# Minibinder mutations against Immunity protein 22

The target is Immunity protein 22 from Bacilli, possibly a single domain of it.

Target sequence: MADKNDVSLWLGNFSDKEALDKYVEVSYTEEGDSIPSQFEKDYKLGYYDRDLIERDWIPVKNKNIRELLEGFSYDEQLIPQFKNQETIYNSILLVYNYSYNKEEDKRISIVNQNYQINFVGVASYLDE

Starting 73-residue minibinder: MTRQEASNAVKIRFMLKPLSRKMERFYPRAGSVDEFRETMRSEYALGSRRLALDGLALEEFEAALEEFIRRAQ

Backbone model:
Amino acid sequence: MADKNDVSLWLGNFSDKEALDKYVEVSYTEEGDSIPSQFEKDYKLGYYDRDLIERDWIPVKNKNIRELLEGFSYDEQLIPQFKNQETIYNSILLVYNYSYNKEEDKRISIVNQNYQINFVGVASYLDE
Amino acid sequence: MTRQEASNAVKIRFMLKPLSRKMERFYPRAGSVDEFRETMRSEYALGSRRLALDGLALEEFEAALEEFIRRAQ
């Protein structure tokens, strides 16, 4: 699969951890059909592994990429591949084994009265 | 097995692999075994939070940690 070992990063601002959790939440009907998350709708995501999404909400906004990404899976490999940001963020969202750069109609920034989220970029990791 | 249980199992496995690699890198630099445990437990807590596991991986993590220490001594 072309997206293997790719990681796509979003950074954003949400009111609290529950708001971020709800943003990425996928639910299912009793028949087993998925109800897409707002994240999937916002970015018109293609296939990705819903089990390999990692996210966190922090109470003090930050623009330092090392501090934003520390503790995420493969963080030591990912941190050098991104730059410190111009804006401060409280929300971090990573989709592992997925390359958003391959989407034809890429949305970068979404801002509304409830949240802000920005696609930052794609990195790769070695699964050793 | 429920859908959530299967999903949690995938997340736990995905998180624990890089943590095991960190154990290899951190153990030689730690000033004591207790310091190493504290460091790795902090790393675990961050990973568990990031995947919203609510302590579901704790027993497996602690077993891996103590097995690593046993082998390294």
């Amino acid at each position: 699969m072309a997206d293997k070992n790719d990681v796509s990063l979003w950074l954003g601002n949400f009111s609290d951890k529950e708001a971020l959790d709800k943003y990425v939440e996928v639910s299912y009907t009793e028949e087993g059909d998925s109800i897409p998350s707002q994240f999937e709708k916002d970015y018109k995501l293609g296939y990705y592994d819903r089990d390999l999404i990692e996210r966190d909400w922090i109470p003090v906004k930050n623009k330092n990429i090392r501090e934003l990404l520390e503790g995420f899976s493969y963080d030591e490999q990912l941190i050098p591949q991104f730059k410190n940001q111009e804006t401060i963020y409280n929300s971090i969202l990573l989709v592992y084994n997925y390359s958003y750069n391959k989407e034809e109609d890429k949305r970068i920034s979404i801002v509304n009265q409830n949240y802000q989220i920005n696609f930052v970029g794609v990195a790769s990791y070695l699964d050793e | 097995m429920t859908r959530q249980e299967a999903s949690n199992a995938v997340k736990i496995r995905f998180m624990l692999k890089p943590l095991s690699r960190k154990m290899e890198r951190f153990y030689p630099r730690a000033g004591s075994v207790d310091e190493f445990r504290e460091t790795m437990r902090s790393e675990y807590a961050l990973g568990s939070r990031r995947l919203a596991l609510d302590g579901l991986a704790l027993e497996e993590f602690e077993a891996a940690l103590e097995e690593f220490i046993r082998r390294a001594q």

The target site combines acidic residues (D51, E54, D56, E70, D75, E76, D127) with a patch formed by L52, S73, Y74 and Y96. The binder meets it with two helices. All structures and binding effects here are computed, not experimentally measured.

Mutations always refer to the binder. Each candidate is compared with the parent sequence, the best design up to that point.

## P18K

With the parent sequence as the baseline, P18K sharply lowers predicted affinity. Binder P18, in helix 1, rests against target S73 and Y74, whereas the lysine variant has no reliable pose. A long, charged side chain probably fits poorly there.

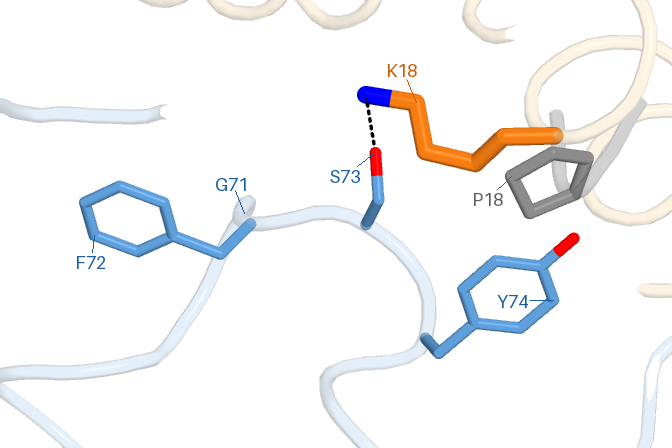
P18K beside target S73 and Y74, with the old side chain gray, the new one orange and target residues blue. Only one of the repeated predictions is pictured each time, with dashes for its possible hydrogen bonds; the discussion ignores those that don't recur across predictions.

## F26L and E38A

In terms of predicted binding, F26L with E38A is an improvement, and it becomes the parent sequence. Binder F26, in helix 1, only grazes target E76. Neither L26 nor either residue at position 38, in helix 2, holds a target contact, and binder F14 loses its packing on target S73. The contacts do not explain the gain.

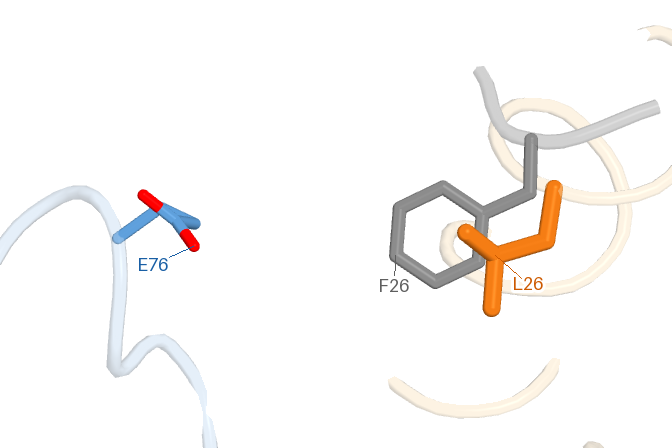
F26L near target E76.

## K22R and R49L

In a word, the prediction for K22R with R49L is worse, and by a lot. Binder K22 forms a salt bridge with target D75, while binder R49 forms one with target D56 and lies against target K17. The variant has no dependable pose. Arginine keeps the charge at 22 and leucine removes it at 49, a plausible but unisolated cause.

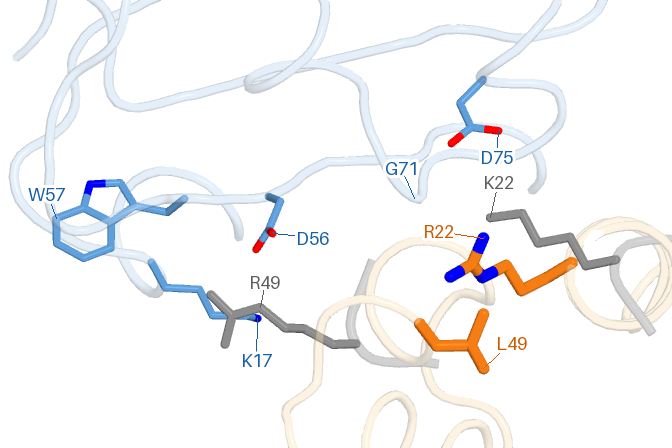
K22R and R49L, superimposed on the parent, with target K17, D56 and D75.

## F14V

F14V is predicted to make the binder bind far worse. Binder F14, in helix 1, nestles against target L52, Y74 and Y96, and with valine no convincing pose emerges. The short side chain probably cannot span this hydrophobic patch.

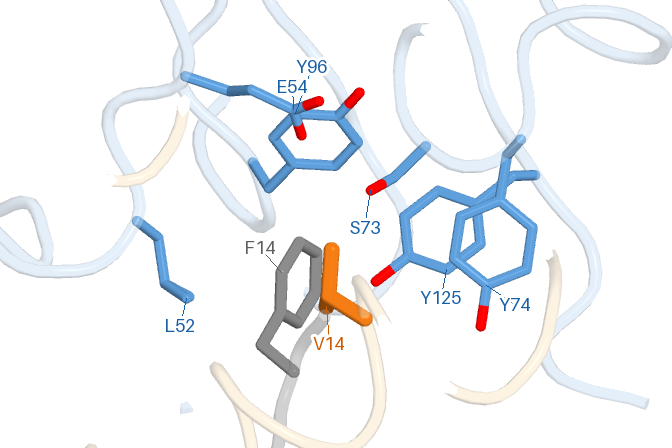
F14V among target L52, Y74 and Y96.

## R50A

The R50A variant shows greatly reduced predicted binding. Binder R50, in helix 2, forms a salt bridge with target D56, hydrogen bonds to the backbone of target E70 and G71, and packs against target F72. Its own backbone pairs with that of target R55. Alanine could keep that pairing, yet gives no reliable pose, suggesting that the side chain is an anchor.

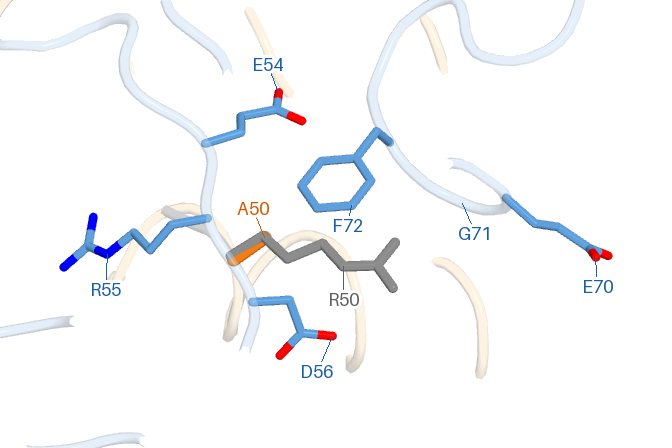
R50A, superimposed on the parent, with target R55, D56 and E70 to F72.

## L51Y

If L51Y goes ahead, the parent sequence is expected to remain much the better binder. Binder L51, in helix 2, sits against target E54, and the tyrosine variant finds no settled placement. The ring may be too bulky for this binding arrangement.

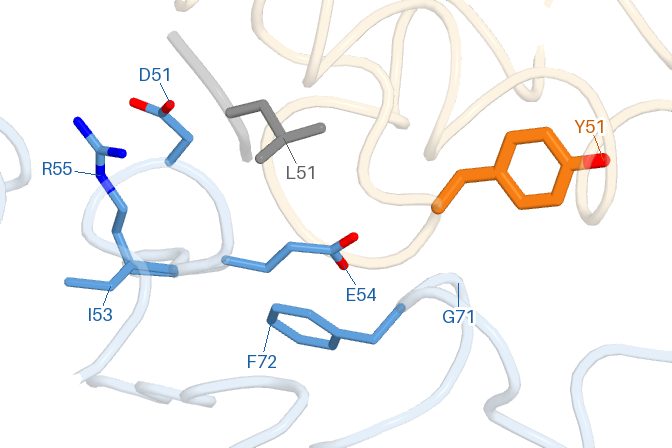
L51Y, superimposed on the parent, near target I53, E54 and R55.

## P18E and A52V

Against the parent sequence, P18E with A52V steeply lowers predicted affinity. Binder P18 lies on target S73 and Y74, and binder loop residue A52 just brushes target R55. No trustworthy pose remains. Glutamate may crowd position 18 and adds negative charge at an acidic site, though valine could also contribute.

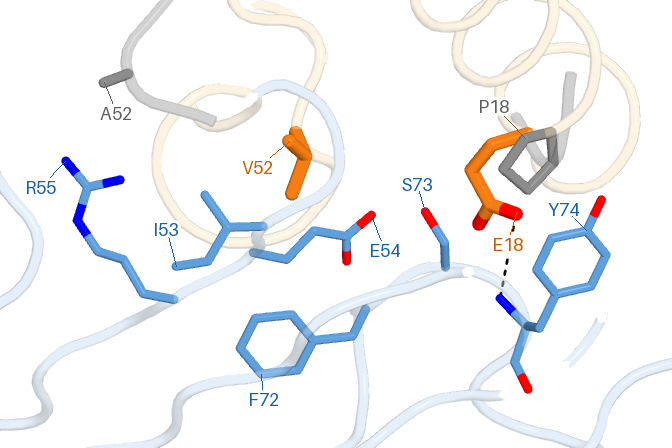
P18E and A52V with target R55, S73 and Y74.

## S7R and R50S

For predicted binding, S7R with R50S is a large step backward. Binder S7, in helix 1, hydrogen bonds to target D51, and the variant yields no dependable pose. Serine cannot reproduce the reach or charge of binder R50 toward target D56. That could suffice as a cause, leaving the effect of S7R unknown.

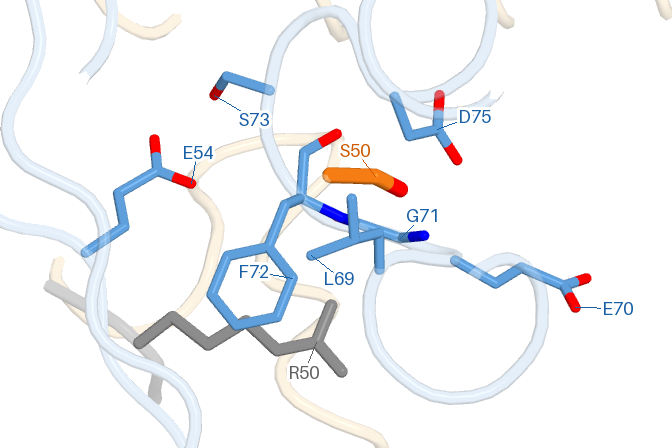
R50S, superimposed on the parent, near target E70, G71 and F72.

## S7K and P18L

The short verdict on S7K with P18L is far worse predicted binding. The parent's contacts from S7 to target D51 and from P18 to target S73 and Y74 give way to an uncertain pose. Uncharged leucine at 18 hints that size matters there, but S7K confounds the comparison.

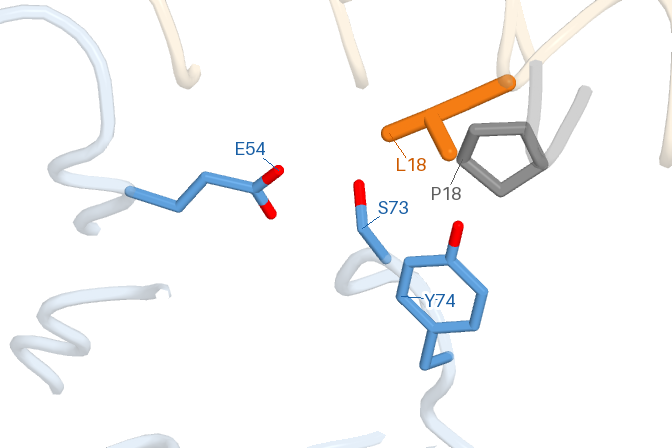
P18L beside target S73 and Y74.

## R21K and E43Q

R21K with E43Q is predicted to make the binder bind better, and both carry into the parent sequence. In helix 1, binder R21 packs against target E128 and hydrogen bonds to its backbone, while K21 hardly reaches it. In helix 2, binder E43 only skims target G71, while Q43 hydrogen bonds to target E70.

Binder F14 also gains target S73 and Y125, binder L46 gains target G71, and binder R50 loses its hydrogen bond to that glycine. Replacing an acid with an amide near target E70 plausibly eases repulsion, but neither mutation is tested alone.

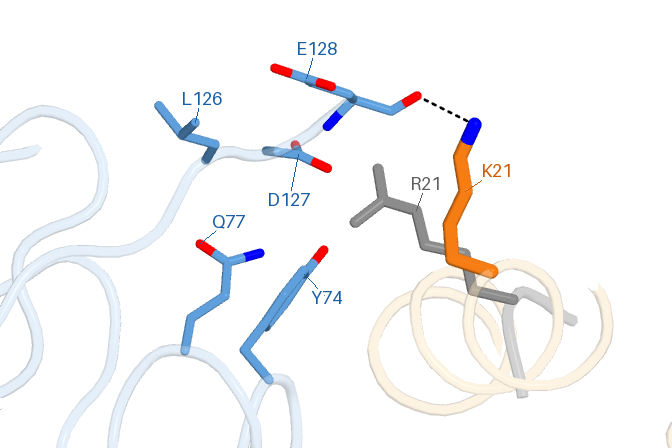
R21K near target Y74, D127 and E128.

## K11E and R50F

The variant carrying K11E and R50F shows much weaker predicted binding, with no reliable pose. Binder K11, in helix 1, lies against target D51, which glutamate could repel. Phenylalanine offers bulk but cannot supply binder R50's salt bridge to target D56. Either could be responsible.

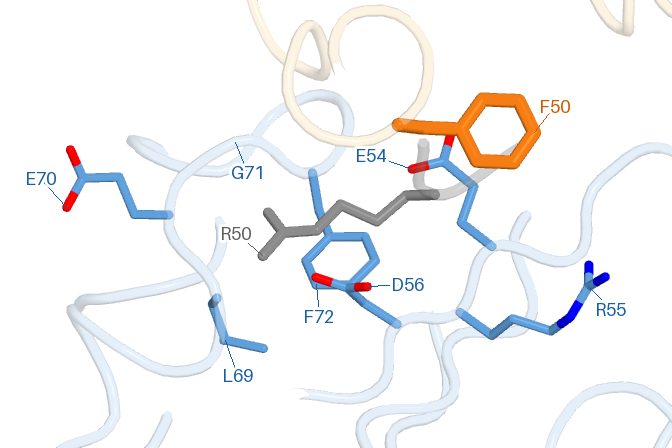
R50F with target D56, E70 and F72.

## F14R and K21S

If F14R and K21S go ahead, the parent sequence is expected to stay the better binder. Binder F14 contacts target L52, S73, Y74, Y96 and Y125, but R14 only brushes S73 and Y74. Binder S21 loses lysine's faint contact with target E128.

The pose shifts: binder S7, V10 and K11 leave target D51, and binder R50 gains hydrogen bonds to the backbone of target E67 and L68. A charged side chain is probably a poor substitute for the ring.

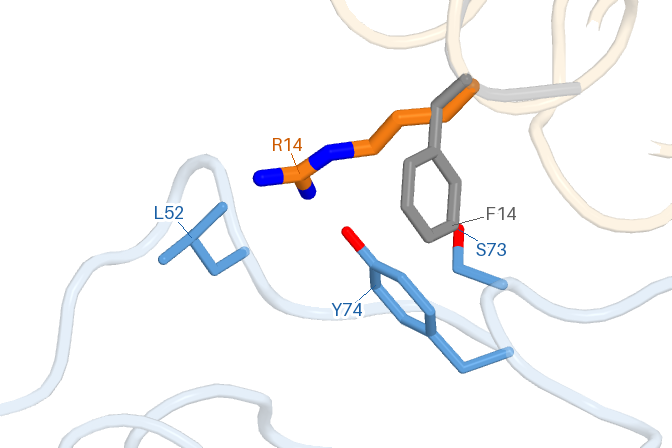
F14R, with both designs superimposed, near target L52, S73 and Y74.

## K11W and K17R

Relative to the parent sequence, K11W with K17R greatly lowers predicted affinity. Binder R17, in helix 1, keeps lysine's salt bridge to target D127, but binder W11 loses the contact with target D51. Binder F14 gains a backbone hydrogen bond to target S73, while binder S7 and Q43 lose their hydrogen bonds and binder R49 its packing on target D56. Tryptophan is the likelier disruptor, though this is an inference.

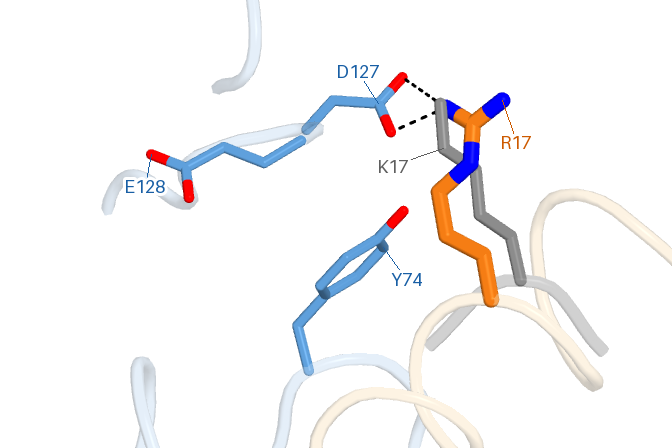
K17R beside target D127 and E128.

## K17N and L51F

In predicted binding, K17N with L51F is a major step backward, leaving no convincing pose. Asparagine cannot form binder K17's salt bridge with target D127, and phenylalanine puts a ring where binder L51 meets target E54. Their effects cannot be separated.

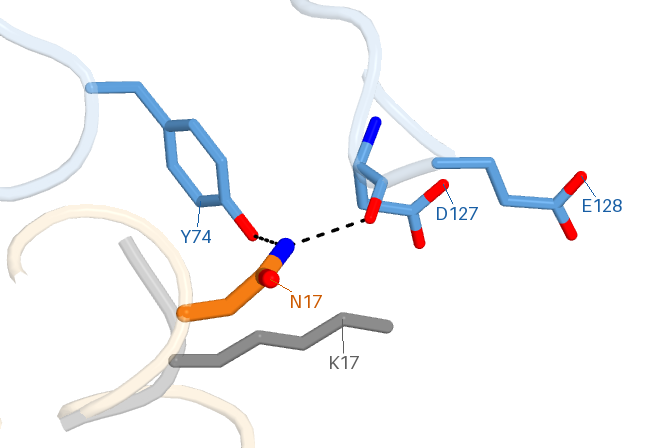
K17N near target Y74 and D127.

## P18A

Summed up in a word, P18A is predicted to be better, by a wide margin, and it joins the parent sequence. Binder A18 keeps proline's packing on target S73 and Y74. Binder K21 gains target Y74, while binder F14 loses target Y125. Alanine probably fits the tight space while restoring the helical backbone hydrogen bond that proline cannot donate.

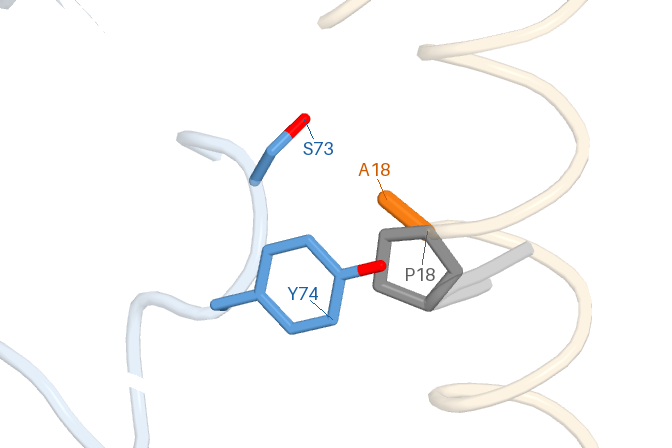
P18A against target S73 and Y74.

## S7N and V10A

S7N with V10A is predicted to make the binder bind worse. Binder N7 touches target D51 without serine's hydrogen bond. Binder A10, also in helix 1, still meets D51 but offers less surface than valine. Either change may loosen this end of the helix.

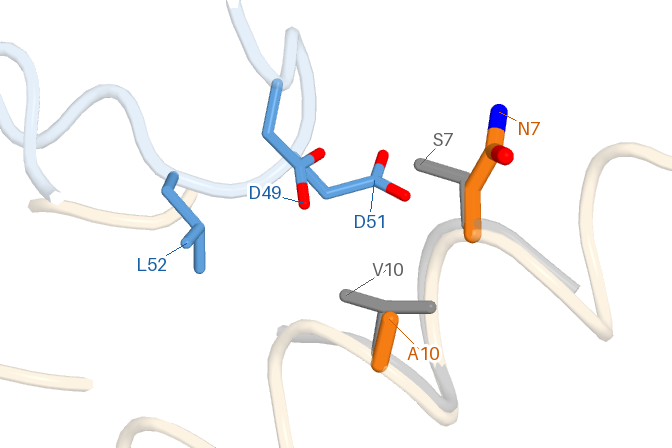
S7N and V10A near target D49, D51 and L52.

## S42A and S48Q

The variant with S42A and S48Q shows essentially unchanged predicted binding and is not adopted. Neither helix 2 position keeps a target contact before or after, which fits the result, although binder R50 picks up packing on target G71.

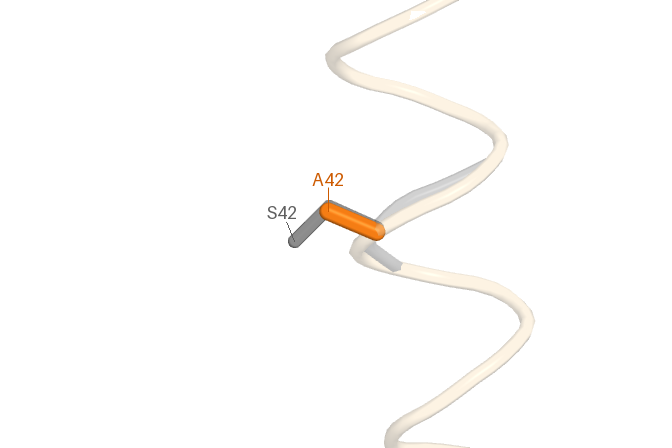
S42A, with no target residue close enough to be drawn.

## F14I and R49H

If F14I and R49H go ahead, the parent sequence is expected to bind far better than the variant, which has no dependable pose. Isoleucine lacks the ring that binder F14 sets against target L52, S73, Y74 and Y96. Histidine, shorter and mostly neutral, is unlikely to replace binder R49's salt bridge to target D56. Both may contribute.

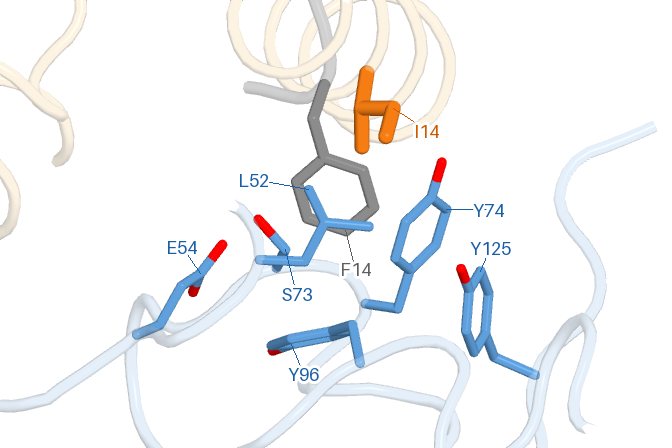
F14I, superimposed on the parent, among target L52, Y74 and Y96.

## R50L and L51Y

Compared with the parent sequence, R50L with L51Y lowers predicted affinity. The binder adopts a different pose. Its position 50 leaves target R55, D56, E70 and F72 for L52 and Y96, with a backbone hydrogen bond to Y74. Position 51 moves from target E54 to S73 and Y74, hydrogen bonding to the latter's backbone. These greasier residues seem to settle on the patch that binder F14 occupies in the parent.

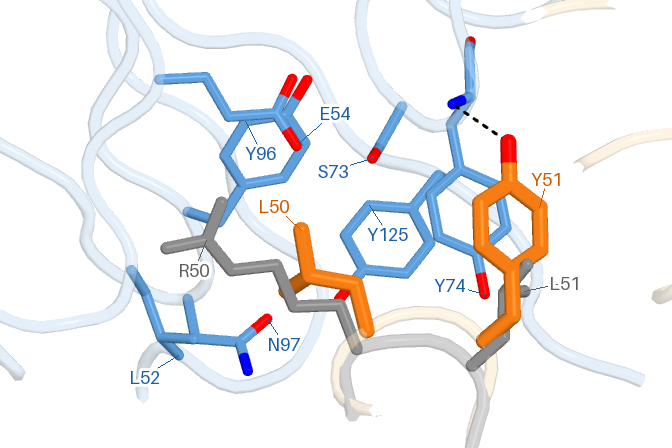
R50L and L51Y, with both designs superimposed, near target L52, S73, Y74 and Y96.

## The resulting design

The best design carries P18A, R21K, F26L, E38A and E43Q. It is predicted to bind far better than the start, with a confidently modelled interface.

Final sequence: MTRQEASNAVKIRFMLKALSKKMERLYPRAGSVDEFRATMRSQYALGSRRLALDGLALEEFEAALEEFIRRAQ

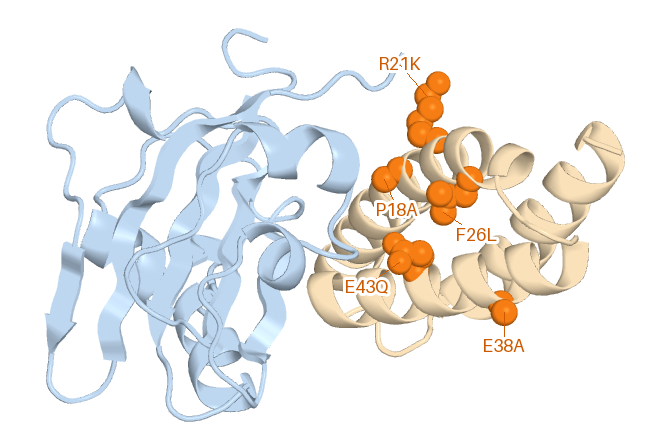
The final complex, with the target pale blue, the binder pale orange and the mutated side chains as orange spheres.

## What this target wants

The predictions favor an aromatic ring at binder position 14, against target L52, Y74 and Y96, and a small, helix-friendly alanine at 18, against target S73 and Y74. In helix 2 they favor arginine at 50, reaching target D56 and the E70 backbone, and leucine at 51, beside target E54. Single mutations support all four.

Evidence for the surrounding positions comes from paired mutations or contacts alone. The models favor basic binder residues K17, K22, R25 and R49 opposite target D127, D75, E76 and D56, respectively. They also favor binder S7, V10 and K11 around target D51, and neutral Q43 near target E70.

The changes to avoid, on these predictions, are a smaller or charged residue at binder position 14, a long side chain at 18, an aromatic ring at 51, and loss of the arginine at 50.